Minibinder design against a SWIM-type domain-containing protein

The target is a SWIM-type domain-containing protein from Desulfobacterales.

Target sequence: MTLSDNPFKELTWVDLMLWTNKRTVAAGKTFFQTKKVRQLAMTRTGGILAWVDAEEPFATRVEYNEGDLIAECTCQPLGNACIHAIAVIIEYIAHLKKQLDVPVAPPNDERFYLL

Starting minibinder: GFTREEAERLMIEAAREAVRKYDDAFDIQMYADNYLKDRGLGPEDYYLMVEYDPSNPNIVRVYFDFFEEEEEEYYDSIMRAYNILYLRIRRKRQ

A model of the two together, with the target as the first chain:
């Protein structure tokens, strides 16, 4: 892999399913398709951050740590990741495919304090 | 609602229609999902995922399953083999 490779870009549906499960992936895909992901941003450590509009807006962050996906969400998930984390990953991959810019979140972004 | 057999037939149809229109796995995925939505298969009821075959870039593998209303879905999902379609995509020359 080169330094320009983006590890999120190489994720497959099978990777996401093994990280979570079929239902979580399917539900996250629905949140993406109904445009529930807002204000997508990058973190300084190469992760991603967004609001996900569900019963309330959830702050969601996904990072890579030594080859593993690590998710945090204000929905306080019991497992590896929630449907919101899946939605944010899909949103980011969609941005990459469309060559849309994803800004870096400033250090004082509210979402960092909520997580 | 749909029986498993009806849903599986519809998912196969959706994948085949999507591959006729698109040669990119992401676009195929999105079209198939819209196809199913338009025909009443809700997004909570199924799993359908499209990836390129690692050994043949002209083939996509389509994994699909129908979620039943039973509470045993996690255990059932682990024990049931994936339904897989292998579909040839039509790549543009340029």
């Amino acid at each position: 892999m080169t330094l320009s490779d983006n590890p999120f870009k190489e994720l497959t549906w099978v990777d996401l399913m093994l990280w979570t499960n079929k239902r979580t992936v399917a539900a996250g895909k629905t949140f993406f398709q109904t445009k529930k992901v807002r204000q997508l941003a990058m973190t300084r450590t190469g992760g991603i951050l967004a609001w996900v509009d569900a019963e309330e807006p959830f702050a969601t962050r996904v990072e890579y740590n030594e080859g593993d996906l690590i998710a945090e969400c204000t929905c306080q998930p019991l497992g590896n990741a929630c449907i919101h984390a899946i939605a944010v990953i899909i949103e980011y991959i969609a941005h990459l495919k469309k060559q849309l810019d994803v800004p870096v979140a400033p250090p004082n972004d509210e979402r960092f304090y909520l997580l | 609602g749909f029986t498993r057999e009806e849903a599986e037939r519809l998912m196969i149809e959706a994948a085949r229609e999507a591959v006729r229109k698109y040669d990119d796995a992401f676009d195929i995925q999105m079209y198939a999902d819209n196809y199913l939505k338009d025909r009443g298969l809700g997004p909570e009821d199924y799993y359908l995922m499209v990836e390129y075959d690692p050994s043949n870039p002209n083939i996509v593998r389509v994994y699909f399953d129908f979620f039943e209303e039973e509470e045993e879905e996690y255990y059932d999902s682990i024990m049931r083999a994936y339904n897989i379609l292998y579909l040839r995509i039509r790549r543009k020359r340029q």

Every structure described here, and every gain, loss or lack of change, is a computed estimate rather than a measurement.

The first mutant changes tyrosine 47 to valine and methionine 49 to phenylalanine on the binder's first strand, where Tyr47 rests against target Met17, Lys22 and Val25, and Met49 against Trp13 and Val25. Predicted affinity is essentially unchanged, so the starting design remains the current lead. Phe49 adds target Met17, Ala26 and Lys29, while Val47 keeps only Lys22 and binder Glu73 loses Arg23. The larger side chain may gain what the smaller gives up.

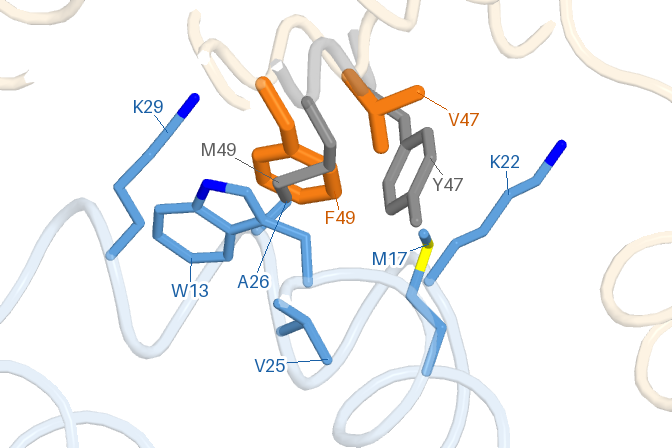
Binder positions 47 and 49 changed to valine and phenylalanine beside target Trp13, Met17, Lys22 and Val25, with old side chains gray, new ones orange and target residues blue. In every panel, a dashed line is a polar contact in that particular model; the text counts only contacts that most of the models share.

On the same strand, glutamate 51 goes to phenylalanine. Glu51 lies against target Thr12, Trp13 and Val14 and hydrogen bonds to the Trp13 backbone. The mutation is expected to reduce affinity. No reliable pose emerges, plausibly because a phenyl ring cannot make that hydrogen bond.

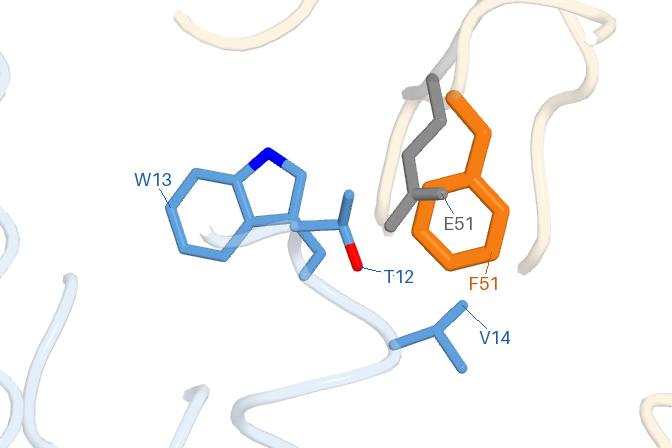
Glutamate 51 to phenylalanine, overlaid on the earlier pose, near target Thr12, Trp13 and Val14.

The next mutant combines aspartate 24 to serine, glutamine 29 to leucine, valine 50 to phenylalanine and glutamate 73 to arginine. Loop residues Asp24 and Glu73 form salt bridges with target Lys97 and Arg23. Gln29, in the second helix, contacts and hydrogen bonds to target Trp13, which Val50 only grazes. The result is a predicted loss. The complex is too uncertain to interpret, though removing two favorable charge pairs could contribute.

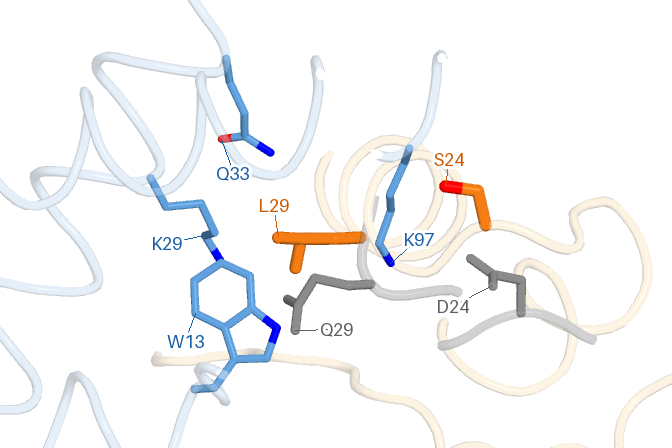
Glutamine 29 to leucine and aspartate 24 to serine, with target Trp13, Lys29, Gln33 and Lys97.

Glutamate 51 to arginine, at the contact with the target's Trp13 backbone, comes with serine 77 to asparagine, a third-helix position that brushes target Lys22. This mutant underperforms in silico. Its placement is unclear, but arginine cannot accept a hydrogen bond as glutamate does.

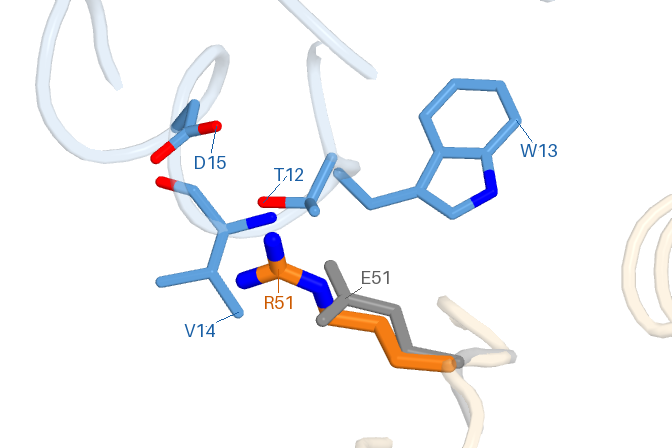
Glutamate 51 to arginine, superimposed on the earlier pose, beside target Thr12, Trp13, Val14 and Asp15.

Another pairing is glutamate 51 to glutamine and phenylalanine 67 to tyrosine. Glu51 bonds to target Trp13, and Phe67 reaches from a loop to lie against Lys22 and Arg23. Predicted affinity is lower. With no dependable model, either the lost charge or the added hydroxyl could be responsible.

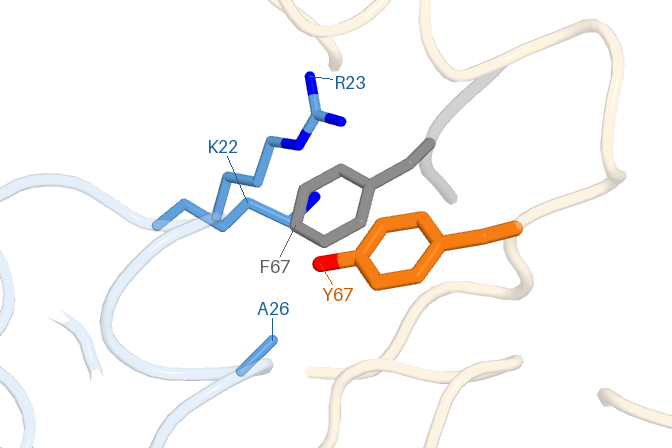
Phenylalanine 67 to tyrosine, with target Lys22, Arg23 and Ala26.

Glutamate 5 to alanine, methionine 30 to alanine, glutamate 72 to aspartate and arginine 88 to proline arrive together. Of the old residues, only Met30 in the second helix has a steady target contact, with Phe32. The set is predicted to strengthen binding, and all four mutations enter the current lead. Ala30 just reaches target Gln33, Asp72 takes over the Arg23 salt bridge from binder Glu73, and Ala5 and Pro88 make no lasting contact. The loop may meet Arg23 more comfortably, but no single mutation can be credited.

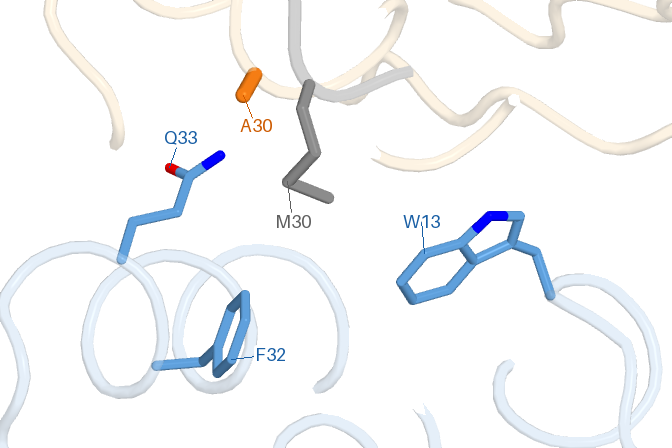
Methionine 30 to alanine, with target Trp13, Phe32 and Gln33.

The binder's loops then receive aspartate 24 to tyrosine, proline 43 to arginine, phenylalanine 67 to histidine and aspartate 72 to methionine. The aspartates pair with target Lys97 and Arg23, Pro43 touches Thr30, and Phe67 covers Lys22 and Arg23. A large predicted loss follows. The pose is unresolved, but losing two acids and adding an arginine probably suits this basic surface poorly.

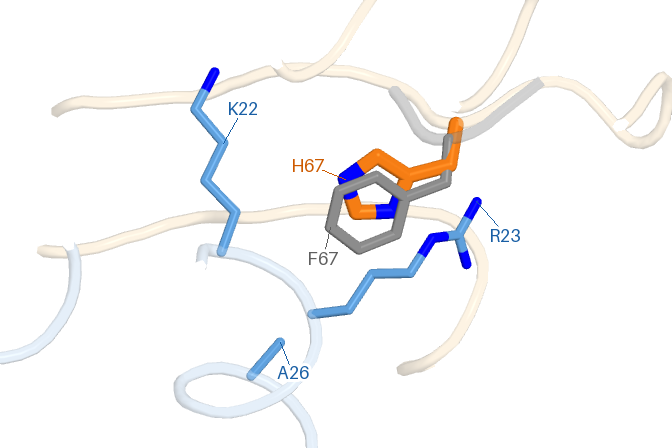
Phenylalanine 67 to histidine, placed on the earlier pose, near target Lys22, Arg23 and Ala26.

The following mutant carries tyrosine 47 to glutamate, glutamate 51 to lysine, aspartate 65 to threonine and tyrosine 82 to histidine. Tyr47, Asp65 and Tyr82 all meet target Lys22, Asp65 through a salt bridge. The tyrosines also touch Val25 and Met17 respectively, and Glu51 bonds to Trp13. Predicted affinity is far lower. No convincing complex forms, perhaps because packing and polar contacts are disturbed together.

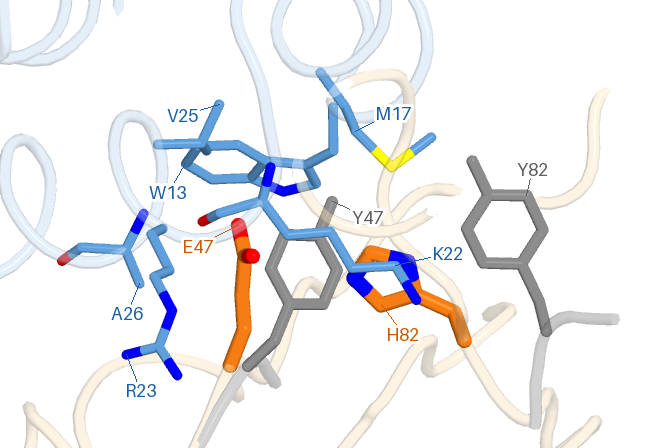
Tyrosine 47 to glutamate and tyrosine 82 to histidine, overlaid on the earlier pose, around target Met17, Lys22 and Val25.

Aspartate 33 to glutamine is paired with tyrosine 82 to phenylalanine. From the second helix, Asp33 makes a salt bridge to target Lys29 and a hydrogen bond to target Gln33, while loop residue Tyr82 leans on Met17 and Lys22. The pair is expected to reduce affinity sharply. The pose is uncertain. Losing the salt bridge is a likely cause, although the missing hydroxyl may also matter.

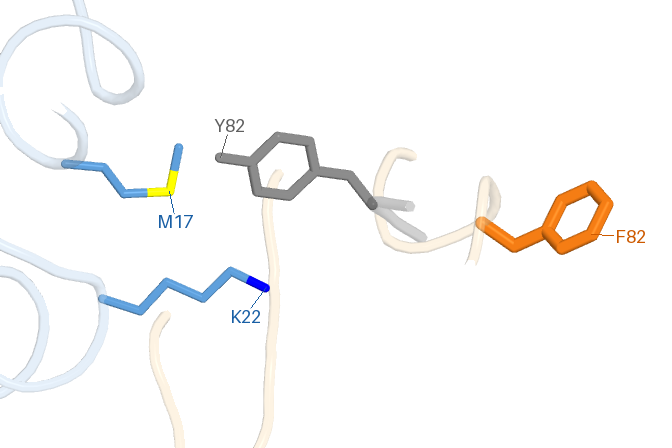
Tyrosine 82 to phenylalanine, shown on the earlier pose, beside target Met17 and Lys22.

Back on the first strand come leucine 48 to glutamate and methionine 49 to leucine. Leu48 hydrogen bonds to target Lys29 through its backbone, and Met49 sits among Trp13, Val25, Ala26 and Lys29. Predicted affinity holds about level, and the current lead stays. Glu48 keeps the bond, which needs no particular side chain. Leu49 trades target Ala26 for Met17, while binder Tyr63 gains Trp13 and Tyr47 loses Val25, suggesting an even exchange.

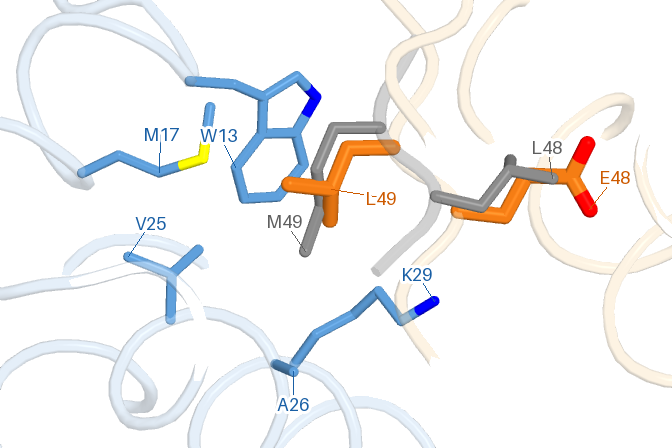
Methionine 49 to leucine and leucine 48 to glutamate, with target Trp13, Met17, Val25, Ala26 and Lys29.

Phenylalanine 67 to isoleucine alone replaces the ring lying against target Lys22 and Arg23. It is predicted to weaken binding. The model gives no trustworthy contacts, but a flat ring probably suits these long, positively charged side chains better than a branched aliphatic group.

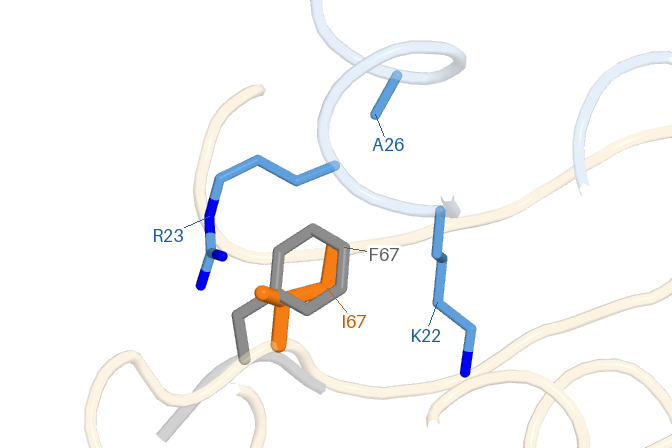
Phenylalanine 67 to isoleucine, with target Lys22, Arg23 and Ala26.

Tyrosine 47 to histidine changes the strand residue touching target Lys22 and Val25. The mutant underperforms badly in silico and has no settled pose. A smaller, more polar ring may fit this partly nonpolar site poorly. Size alone seems insufficient as an explanation, since valine was tolerated alongside Phe49.

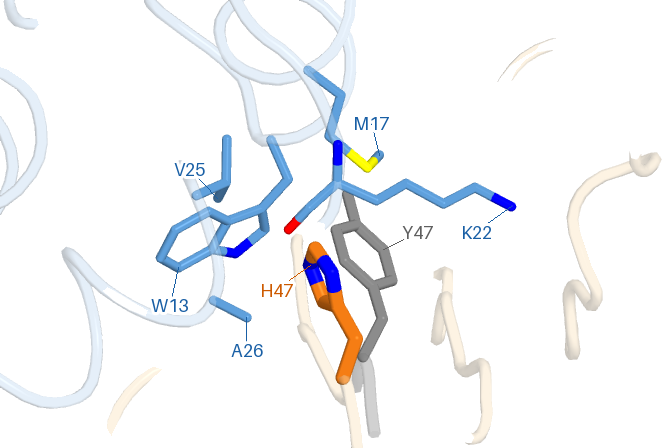
Tyrosine 47 to histidine, with target Met17, Lys22 and Val25.

Methionine 49 to phenylalanine now appears alone, at the position facing target Trp13, Val25, Ala26 and Lys29. It gives a predicted gain and joins the current lead. The ring keeps those contacts and adds Met17, although binder Tyr47 loses Val25 and Asp65 loses its Lys22 salt bridge. Fuller coverage of the hydrophobic patch probably outweighs those losses, a benefit that Val47 may have masked in the first mutant.

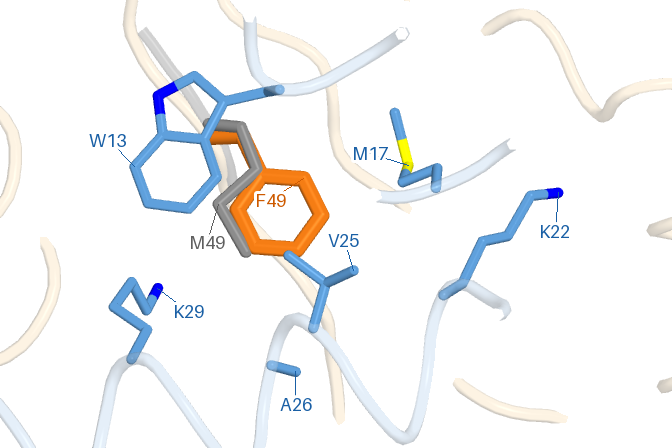
Methionine 49 to phenylalanine among target Trp13, Met17, Val25, Ala26 and Lys29.

Next are glutamine 29 to asparagine, alanine 30 to methionine, tyrosine 47 to glutamate and phenylalanine 49 to methionine. Binder Gln29 now touches target Lys29, Ala30 skims Gln33, Tyr47 meets Lys22, and Phe49 covers the patch around Trp13. Predicted affinity drops steeply. No pose is reliable, but the mutant gives up the favorable ring at 49 and puts a charge beside the hydrophobic patch.

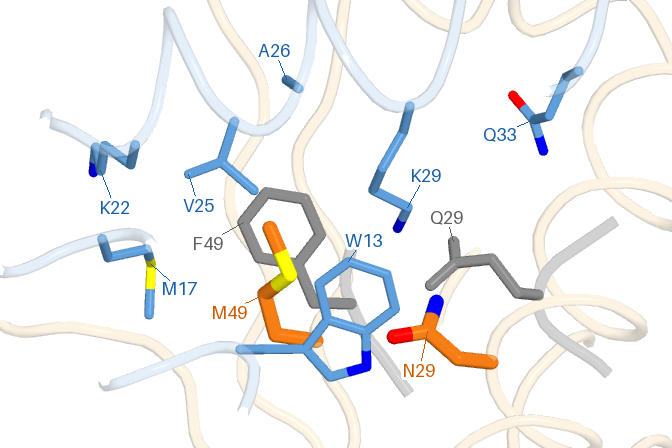
Phenylalanine 49 to methionine and glutamine 29 to asparagine, with target Trp13, Met17, Val25 and Lys29.

A further mutant joins glutamine 29 to alanine, aspartate 33 to tryptophan, phenylalanine 67 to asparagine and aspartate 76 to asparagine. Gln29 and Asp33 engage target Lys29, Phe67 spans Lys22, Arg23 and Ala26, and Asp76 only grazes Lys22. These mutations are predicted to weaken binding greatly. The arrangement is uncertain, and removing both the Asp33 charge and the Phe67 ring is a plausible cause.

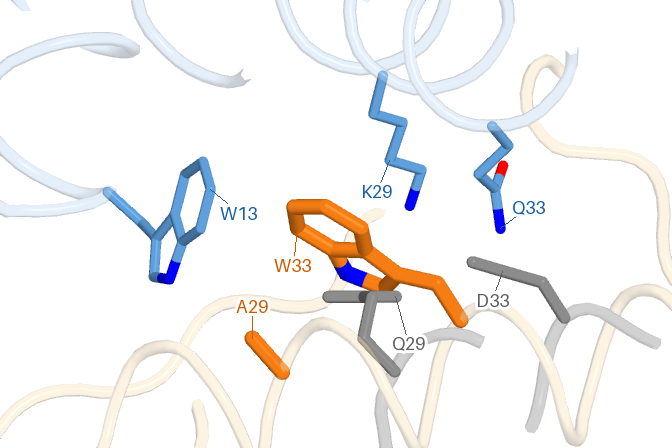
Aspartate 33 to tryptophan and glutamine 29 to alanine, with target Trp13, Lys29 and Gln33.

Alanine 30 to glutamate accompanies glutamate 51 to tyrosine. Ala30 has marginal contact with target Gln33, and Glu51 bonds to the Trp13 backbone. The predicted loss is large, with no credible pose. Tyrosine may fit position 51 as poorly as phenylalanine, though Glu30 could share the blame.

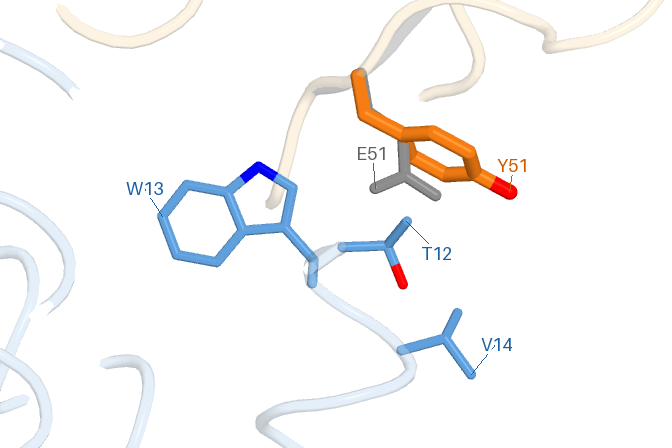
Glutamate 51 to tyrosine, laid over the earlier pose, near target Thr12, Trp13 and Val14.

Glutamate 51 to glutamine returns with tyrosine 63 to phenylalanine, altering strand residues that touch target Trp13 and Val14 respectively. Predicted affinity is much lower, and the complex is poorly defined. Glutamine can still accept a hydrogen bond, so the stronger acceptor offered by a charged carboxylate may matter, although the second mutation clouds this inference.

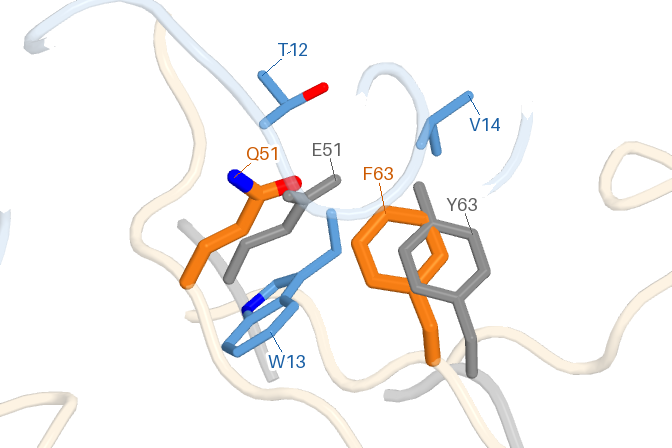
Glutamate 51 to glutamine and tyrosine 63 to phenylalanine, with target Thr12, Trp13 and Val14.

Alanine 25 to lysine in the second helix and glutamate 73 to aspartate in a loop replace residues with no steady target contact. The mutant underperforms by a wide margin in silico. Neither new residue engages the target. Binder Arg80 comes close to the like-charged target Lys22, Pro43 leaves Thr30, and Glu51 gains a hydrogen bond to Trp13. Repulsion may contribute, but the contacts do not explain so large a loss.

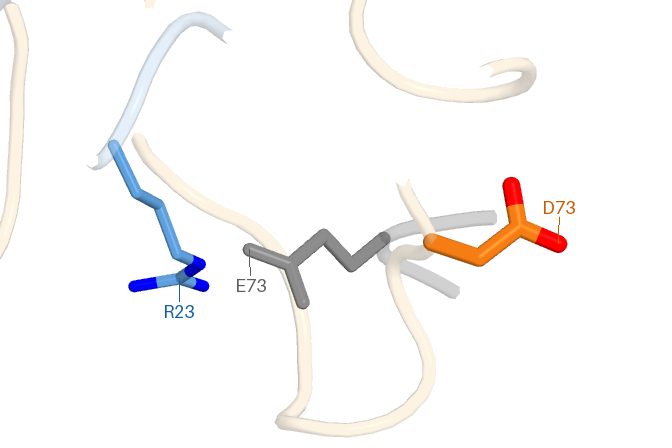
Glutamate 73 to aspartate, with target Arg23.

Glutamine 29 to methionine is also tried with glutamate 73 to aspartate. Binder Gln29 rests against target Lys29, while Glu73 has no lasting partner. The pair is expected to enhance affinity substantially and becomes the current lead. Met29 touches both target Trp13 and Lys29, binder Phe26 gains Ile90 and Tyr82 gains Val14, while Pro43 loses Thr30. Asp73 makes no steady contact, so nonpolar packing by methionine is the likelier explanation, though it is never tested alone.

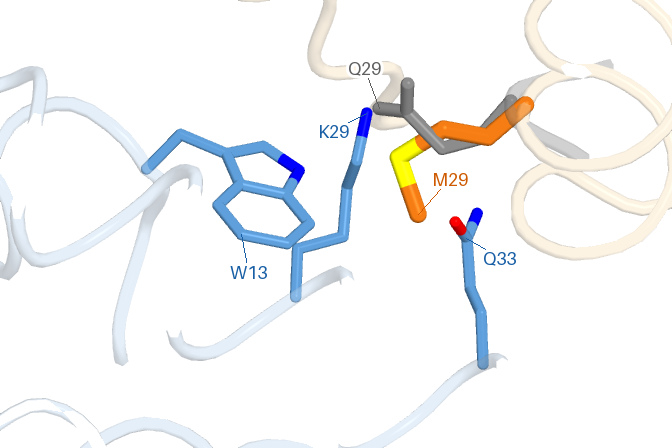
Glutamine 29 to methionine, with target Trp13, Lys29 and Gln33.

This mutant is the best design overall, with a confidently modelled interface and predicted affinity far above the start. It carries Ala5, Met29, Ala30, Phe49, Asp72, Asp73 and Pro88.

Final sequence: GFTRAEAERLMIEAAREAVRKYDDAFDIMAYADNYLKDRGLGPEDYYLFVEYDPSNPNIVRVYFDFFEEEEDDYYDSIMRAYNILYLPIRRKRQ

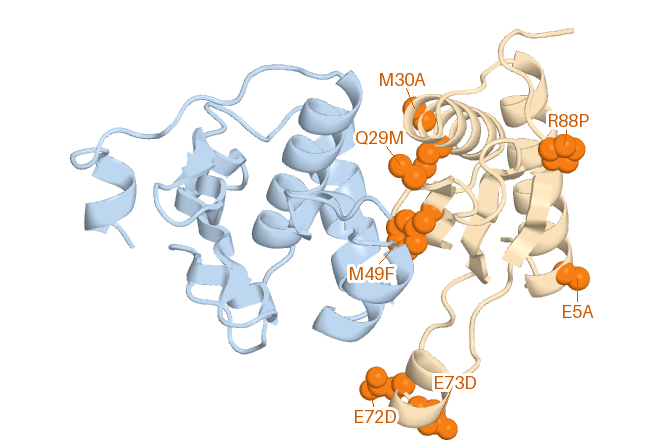
The final complex, with the target pale blue, the binder pale orange and side chains that differ from the start as orange spheres.

The predictions favor nonpolar coverage of the target's Trp13, Met17 and Val25 patch, with phenylalanine at binder position 49 and, less certainly, methionine at 29 beside Trp13. Aromatic binder residues surround this center: Tyr47 and Tyr82 on Met17 and Lys22, Tyr63 on Val14, and Phe67 on Lys22, Arg23 and Ala26. Binder Phe26, never varied, covers a second patch around target Phe32, Ile90 and Ile93.

The favored polar anchors on the binder are Glu51 at the target's Trp13 backbone and Asp33 at target Lys29 and Gln33, supported by backbone hydrogen bonds from positions 48, 50 and 68. Every mutant replacing Glu51, Asp33 or Phe67 shows a predicted loss, though most carry other mutations too. The models argue against replacing those residues, against histidine or glutamate at 47 and, more tentatively, against bringing positive charge toward the target's lysines and Arg23.